Mutating a minibinder against the CRISPR-associated protein Cse2/CasB

The target was the type I-E CRISPR-associated protein Cse2/CasB from an unclassified Solwaraspora, or possibly one domain of it: MSQTNTPARAAIRRRRPFGDDVAKDVAKLQSAFINDAPAAIATLARLRAAAGTLAGSRLDILGVTAVPTEFLPRRLADDPEPVEHARHAALTLYAVHQQSAHDRGMHRDGYGFGQAIALLAAQSPSKDAVRRRFVAMGTAATFTEALHHCRGLVRLLRDKRIALDYGLLADDLREFQAPSGPDKIRSLWGREYHRTTDTTTTTGTDADADTTDSDSPKDQP

The starting design was a minibinder of 65 residues: MEVVFAEPVKARGLNKEEAREKYLEMIKEKFEKKTGVKFDENFAVEIVYDDIDDEYVWIIYKKEQ

Predicted complex (target, then binder):
């Protein structure tokens, strides 16, 4: 009997320590918001108002968006670090995503951004608009431009109640700011997108009866 | 400051000043009904605009010492 479940497990993305820290704080905000805690409602409103801005630009969320010192360099620069921009973006985008969803969390462990966008495109009457904004985000000339497109996509995800892992997104936004980062992240999200699209649209093509033996793919090590 | 009440309300084309004129007393009444506490000088009101959903989120703080 052949083993067939191993490839699916190998596809699961893991957060880095930075992404784990962001996901932990997002999960706390999510739990409090779903329970109608006034402080969480206010915090998410302030975070939503800051969506599309960069770290340090809004004093009313500085404490919530502060990055733990273990993720900062020992010598602080004059400008915010990439991790500070990534946490700020992840938290503010999460707040946009979670608005009005008091019965369901929009943060979901293990659900990458490209995977979420593929599900959105499958449910959208305007797949071209979703795809165009997704491509625009991956080819943006600046981080601020990428965030503009990301915010638009997140609003669409909210409308369809499609969740994603905001810790993974924070890791991806951190990497996006590195040299060659946009290319790496575009490739990562594209692979997630196409893998998800193939799964949702290819019912039985690769599972047709004559492939019962194939390792399809490979593979048996 | 301690947040004790928060509620979103559609902006409906109003700016912050117009929204205060139209809705502030209603929000104070909702706060009093929900908490059982009278609104007085120990509380402050903030309005946060959400341009994505076109809403004002009304936030009431209890002032701290």

The site on the target was mostly helical. It included a patch of small or nonpolar residues (P38, A39, I41, A42 and A45), with R46, R48 and A49 alongside and D60 on a loop. Another part was formed by V96, the loop residues Q99 and S100, and the arginines R151, R155 and R158.

The starting binder met this surface with three strands and a loop. Its V3 and A6 on the first strand, V48 on the second, and V57 and I59 on the third lay against the nonpolar patch. Binder E46 and Y61 reached target R46, and binder D50 paired with target R48. Binder I52, D53 and E55, in and just after the loop, faced the region around target V96 and Q99. All structures and effects on binding described here were computed, and none was tested by experiment.

1. The first variant carried I59L, on the binder's third strand, where the isoleucine had packed against target A42. Predicted binding was reduced relative to the starting design. The variant could not be placed on the target with confidence, so its contacts were unknown. Leucine is the same size as isoleucine but branches one carbon farther from the backbone. Early branching tends to suit a strand, and it may also have given a better fit over the small alanine.

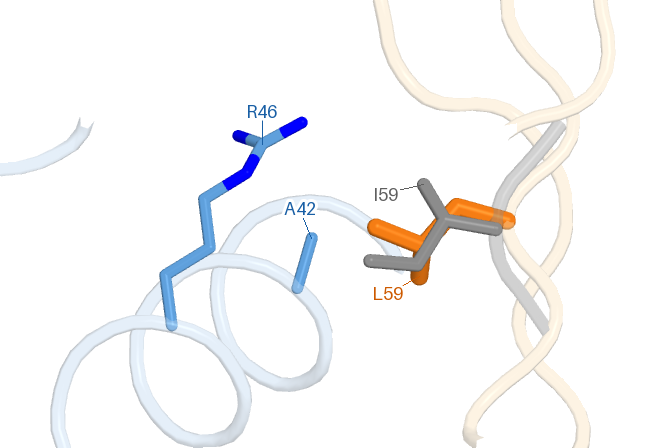
The I59L mutation beside target A42 and R46, with the old side chain in gray, the new one in orange and the target's residues in blue. These views use one predicted model apiece and draw its polar contacts as dashes; the text follows the consensus of the predictions, so the two can differ.

2. I52E changed a binder loop residue that had packed against target V96, R151 and R155, with a backbone hydrogen bond to R155. The predicted effect was positive, and this variant became the best design so far. The glutamate still touched V96 and R155 and now formed salt bridges with both R151 and R155. It probably suited the position because its short carbon stretch preserved some packing while its carboxylate complemented the positive charges around it.

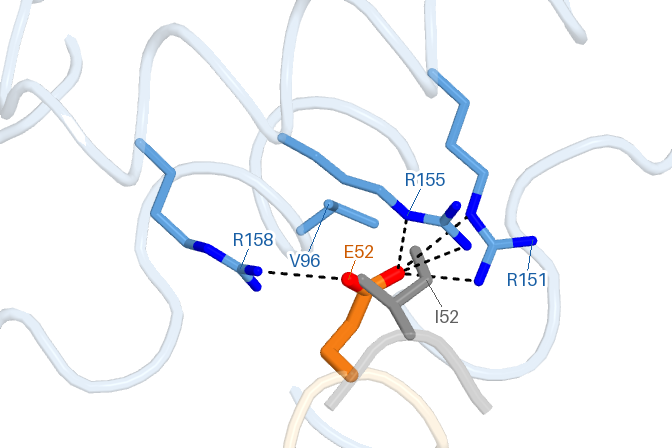
The I52E mutation with target V96, R151, R155 and R158.

3. A6T+V48M was built on the I52E design. Binder A6 had rested against target I41, and binder V48 against target A45 and R46. The pair was predicted to weaken binding greatly and was dropped. No reliable binding arrangement emerged. Both replacements were larger than the residues they displaced, so crowding against the target helix was a plausible cause, although the loss could not be assigned to either mutation.

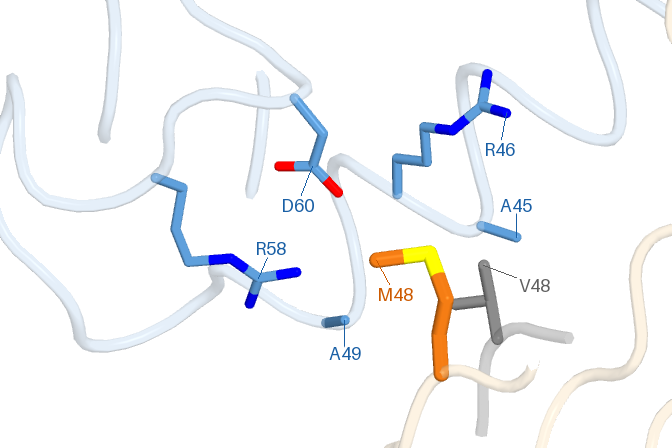
The V48M mutation with target A45, R46, A49, R58 and D60.

4. I59M returned to the binder isoleucine that sat against target A42. This variant was inferior by the score to the best design so far, and its position on the target was uncertain. Methionine is nonpolar, but it is unbranched and flexible. Taken with the leucine result, this suggested that hydrophobicity alone was not enough here and that the shape of isoleucine mattered.

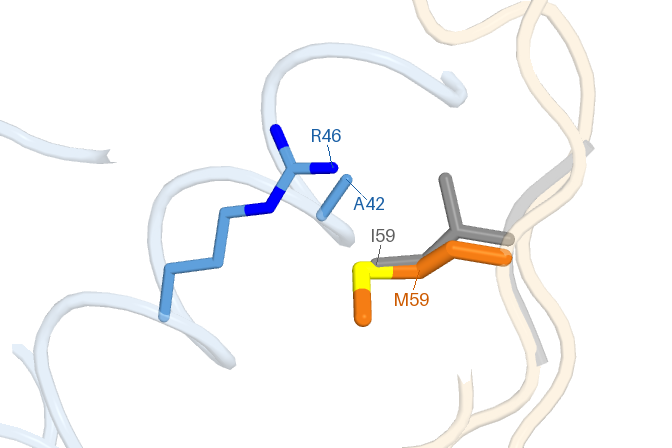
The I59M mutation next to target A42 and R46.

5. A6R replaced the binder alanine touching target I41 with a long, positively charged residue. It was expected to hurt binding badly, and the modeling gave no trustworthy picture of the complex. An arginine may simply not have fitted where a methyl group had been, and it brought positive charge toward a site already rich in arginines. Both variants that enlarged position 6 had now fared poorly, though only this one changed it alone.

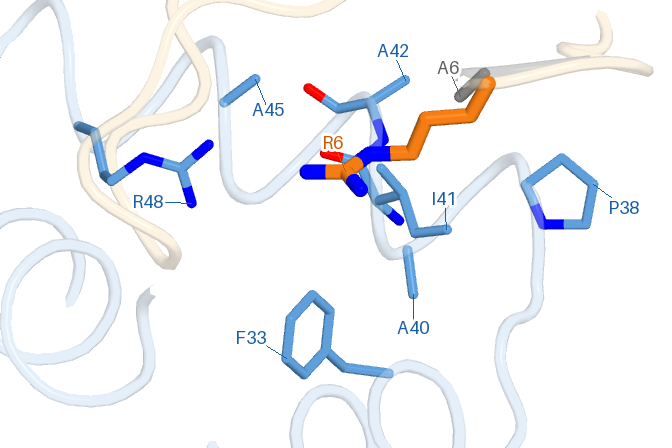
The A6R variant laid onto the earlier design's pose, with nearby target residues including P38, I41, A42, A45 and R48.

6. E46R+I59V altered neighboring strands. Binder E46 had formed a salt bridge with target R46, and binder I59 had packed against target A42. The predicted effect was strongly negative, and again the binder had no dependable placement. The new arginine would have faced a like charge, while valine, one carbon shorter than isoleucine, might have covered A42 less well. Either mutation, or both, could have been responsible.

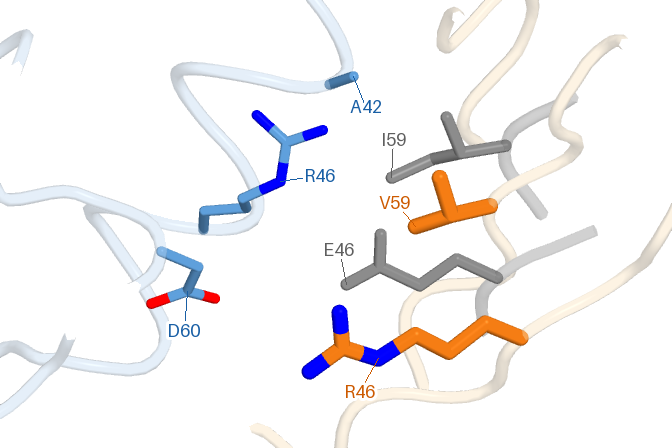
The E46R and I59V mutations with target A42, R46 and D60.

7. E46A trimmed the binder glutamate that paired with target R46 down to a methyl group. Predicted binding was essentially unchanged, and the I52E design remained the best so far. The alanine only grazed R46, so a salt bridge had disappeared at no evident cost. Such a pair can be worth little when water competes for both charges. The glutamate had also started out near target D60, and that repulsion may have offset some of the attraction.

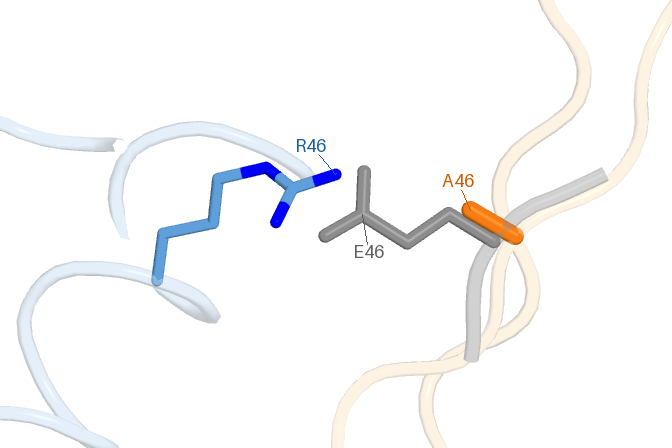
The E46A mutation opposite target R46.

8. D50E lengthened a side chain on the binder's second strand, where the aspartate had both packed against target R48 and formed a salt bridge with it. The mutation was predicted to weaken binding and was not kept. The resulting complex was too uncertain for its contacts to be read. Since the charge was the same, the likely problem was geometry, with the extra methylene carrying the carboxylate past its best position.

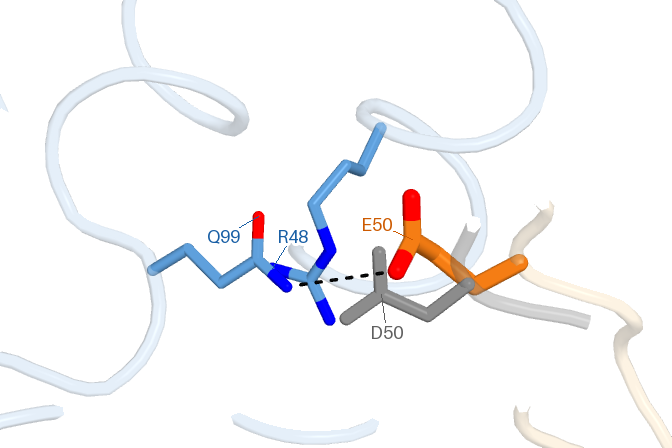
The D50E mutation with target R48 and Q99.

9. E52L+E64P combined two binder loop mutations. E52 had packed against target V96 and R155 and formed salt bridges with R151 and R155, whereas E64, near the end of the chain, had no lasting contact with the target. Predicted binding was reduced. The leucine kept the packing and made a backbone hydrogen bond to R155, much as the original isoleucine had, but the salt bridges were gone, as was one between binder D51 and target R151. The proline made no steady contact. Lost charge pairing was the likelier explanation, although the two mutations were not separated.

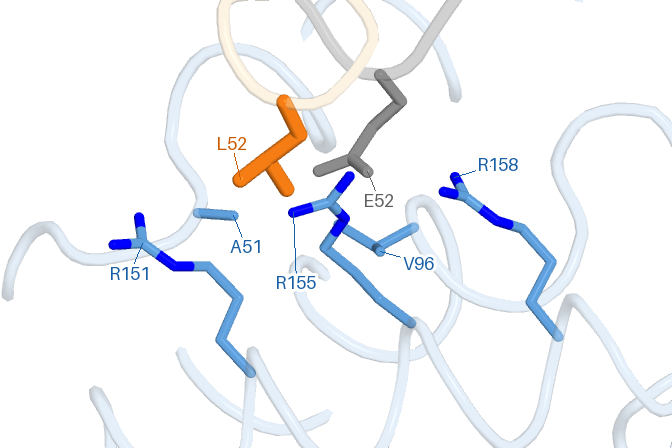
The E52L mutation with target A51, V96, R151, R155 and R158.

10. E55S shortened and neutralized a residue on the binder's third strand. The glutamate had hydrogen-bonded to target Q99 in the starting design, but by now it only brushed that residue. Predicted binding was greatly improved, and the variant carrying I52E+E55S became the best design so far. The serine had no consistent contact with the target, so its own contacts did not explain the gain. One possibility was that removing a negative charge near the acidic loop let that loop settle more favorably.

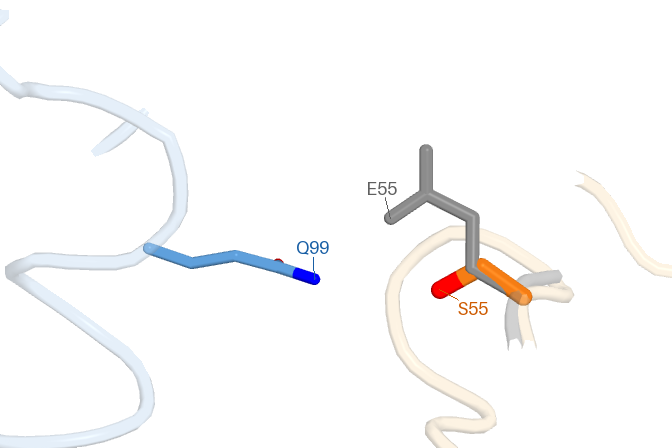
The E55S mutation near target Q99.

11. Y49W+Y61W enlarged two aromatic residues on the binder's strands. In the best design so far, binder Y49 made only slight contact with target A49, and binder Y61 with target R46. The combination was expected to hurt binding and was set aside. W49 remained just as marginal, and W61 had no steady contact at all. Elsewhere, binder E52 gained packing against target R48, while binder D50 lost a hydrogen bond it had been making to target Q99. The larger rings apparently added no useful interface and may have shifted the binder a little.

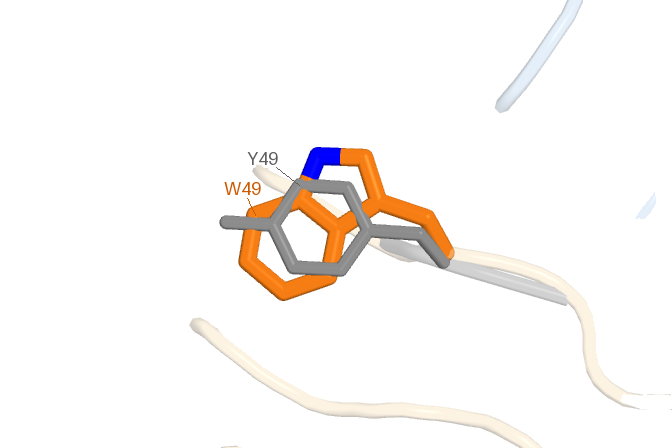
The Y49W mutation, with no target residue close enough to be drawn.

12. E18Q removed a negative charge from the binder's helix, at a position with no regular contact with the target. Predicted binding stayed about the same, and the mutation was not carried forward. The glutamine also stayed clear of the target, which probably explained why exchanging an acid for an amide of similar size mattered so little.

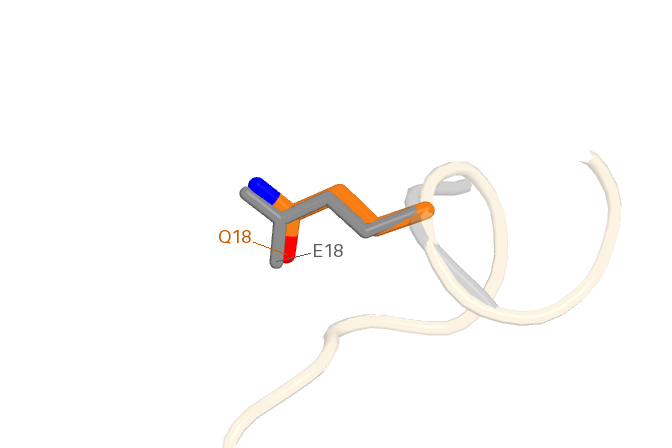
The E18Q mutation, with no target residue near enough to appear.

13. Y61E+E64P changed the binder tyrosine that lightly touched target R46, along with the glutamate near the chain's end that made no steady contact. The variant was superior by the score and became the best design so far, adding both mutations to I52E+E55S. E61 formed a salt bridge with target R46, while P64 stayed off the interface. Binder A6 also gained packing against target A42, and binder E52 against target R48. The new charge pair was the most plausible source of the gain, but neither mutation was tried alone, so a contribution from the proline remained possible.

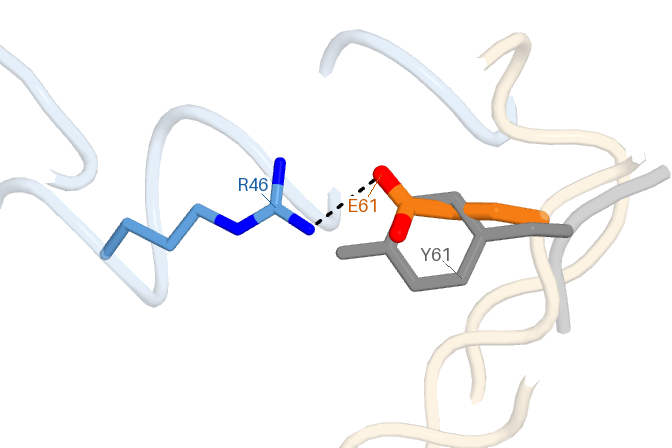
The Y61E mutation facing target R46.

14. E52V put a small nonpolar residue into the binder loop. By this stage the glutamate packed against target R48, V96 and Q99 and formed salt bridges with R151, R155 and R158. The predicted effect was negative and large. Valine touched V96, Q99 and R158 but could pair with none of the charges. Designs with isoleucine, leucine or valine here had each fared worse than their glutamate counterparts, which pointed to charge as the feature this arginine cluster favored.

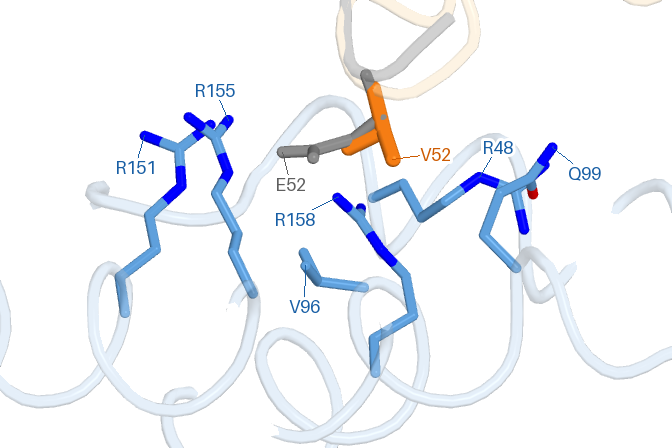
The E52V mutation among target R48, V96, Q99, R151, R155 and R158.

15. D53N+E61D made two chemically conservative substitutions. Binder D53 had packed against target Q99 and hydrogen-bonded to it, and binder E61 had formed the salt bridge with target R46. Predicted binding fell sharply. N53 kept the packing but lost the hydrogen bond, D61 scarcely reached R46, and binder D50 also lost its hydrogen bond to Q99. The aspartate at 61 was probably too short, and the amide at 53 may have disturbed the bonding around Q99. Their separate shares of the loss were unknown.

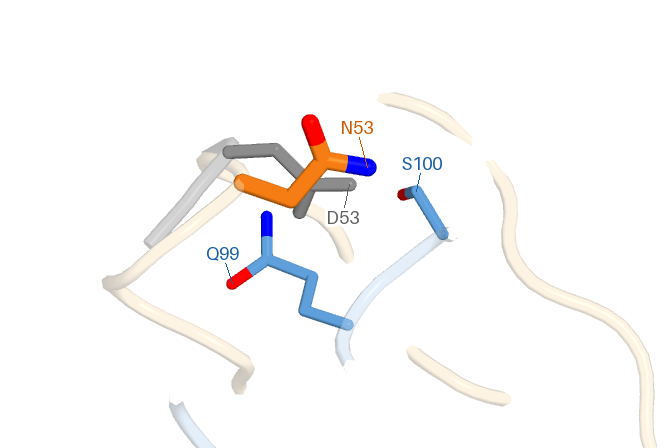
The D53N mutation with target Q99 and S100.

16. D50Y placed an aromatic ring where the binder aspartate had packed against target R48, formed a salt bridge with it and hydrogen-bonded to target Q99. It was predicted to weaken binding severely and was not kept. The tyrosine lay against R48 and Q99 but made neither polar interaction. Binder D51 also lost its salt bridge with target R151, and binder E52 its packing against target R48 and V96. The bulky ring seemed to have displaced the neighboring loop. As with D50E, the result suggested that this position needed a short acid.

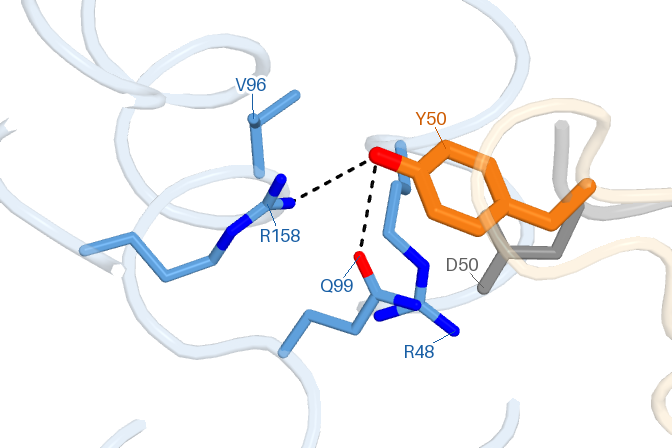
The D50Y mutation with target R48, V96, Q99 and R158.

The best design overall came from variant 13 and carried I52E+E55S+Y61E+E64P. Its predicted binding was far better than that of the starting design, and its interface was modeled with confidence.

Its sequence was: MEVVFAEPVKARGLNKEEAREKYLEMIKEKFEKKTGVKFDENFAVEIVYDDEDDSYVWIIEKKPQ

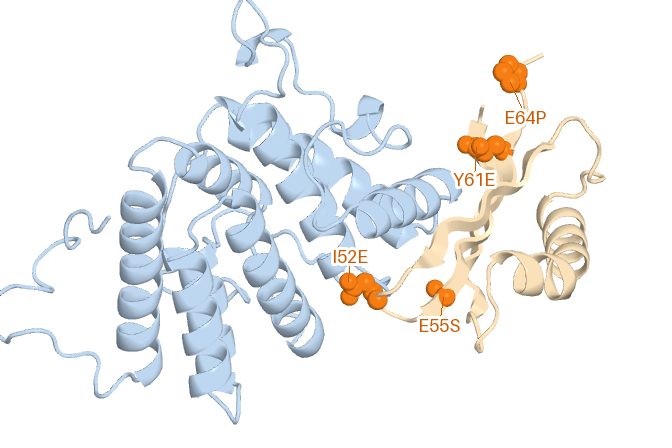
The whole final complex, with the target in pale blue, the binder in pale orange and the side chains that differ from the start as orange spheres.

The predictions favored a binder that laid compact nonpolar side chains on the target's patch from P38 to A45. Binder V3, A6, V48, V57 and I59 supplied that surface. Position 6 did best as alanine, and position 59 as isoleucine rather than leucine or methionine. Valine 48 was changed only as part of a pair, and V3 and V57 were never varied, so their preferences were less certain.

Around that patch, the predictions favored acids of the right length facing the target's arginines. The clearest cases were a glutamate at binder position 52, reaching target R151, R155 and R158, and an aspartate at 50, engaging target R48 and Q99. Binder D51 paired with target R151, and D53 hydrogen-bonded to target Q99. A glutamate at 61 appeared to suit target R46, although that evidence came from double mutants. Not every acid was useful, since binder E46 could become alanine with little predicted change and position 55 did much better as serine. The changes to avoid, by these predictions, were added bulk or positive charge at position 6, a longer or aromatic residue at 50, and a nonpolar residue at 52.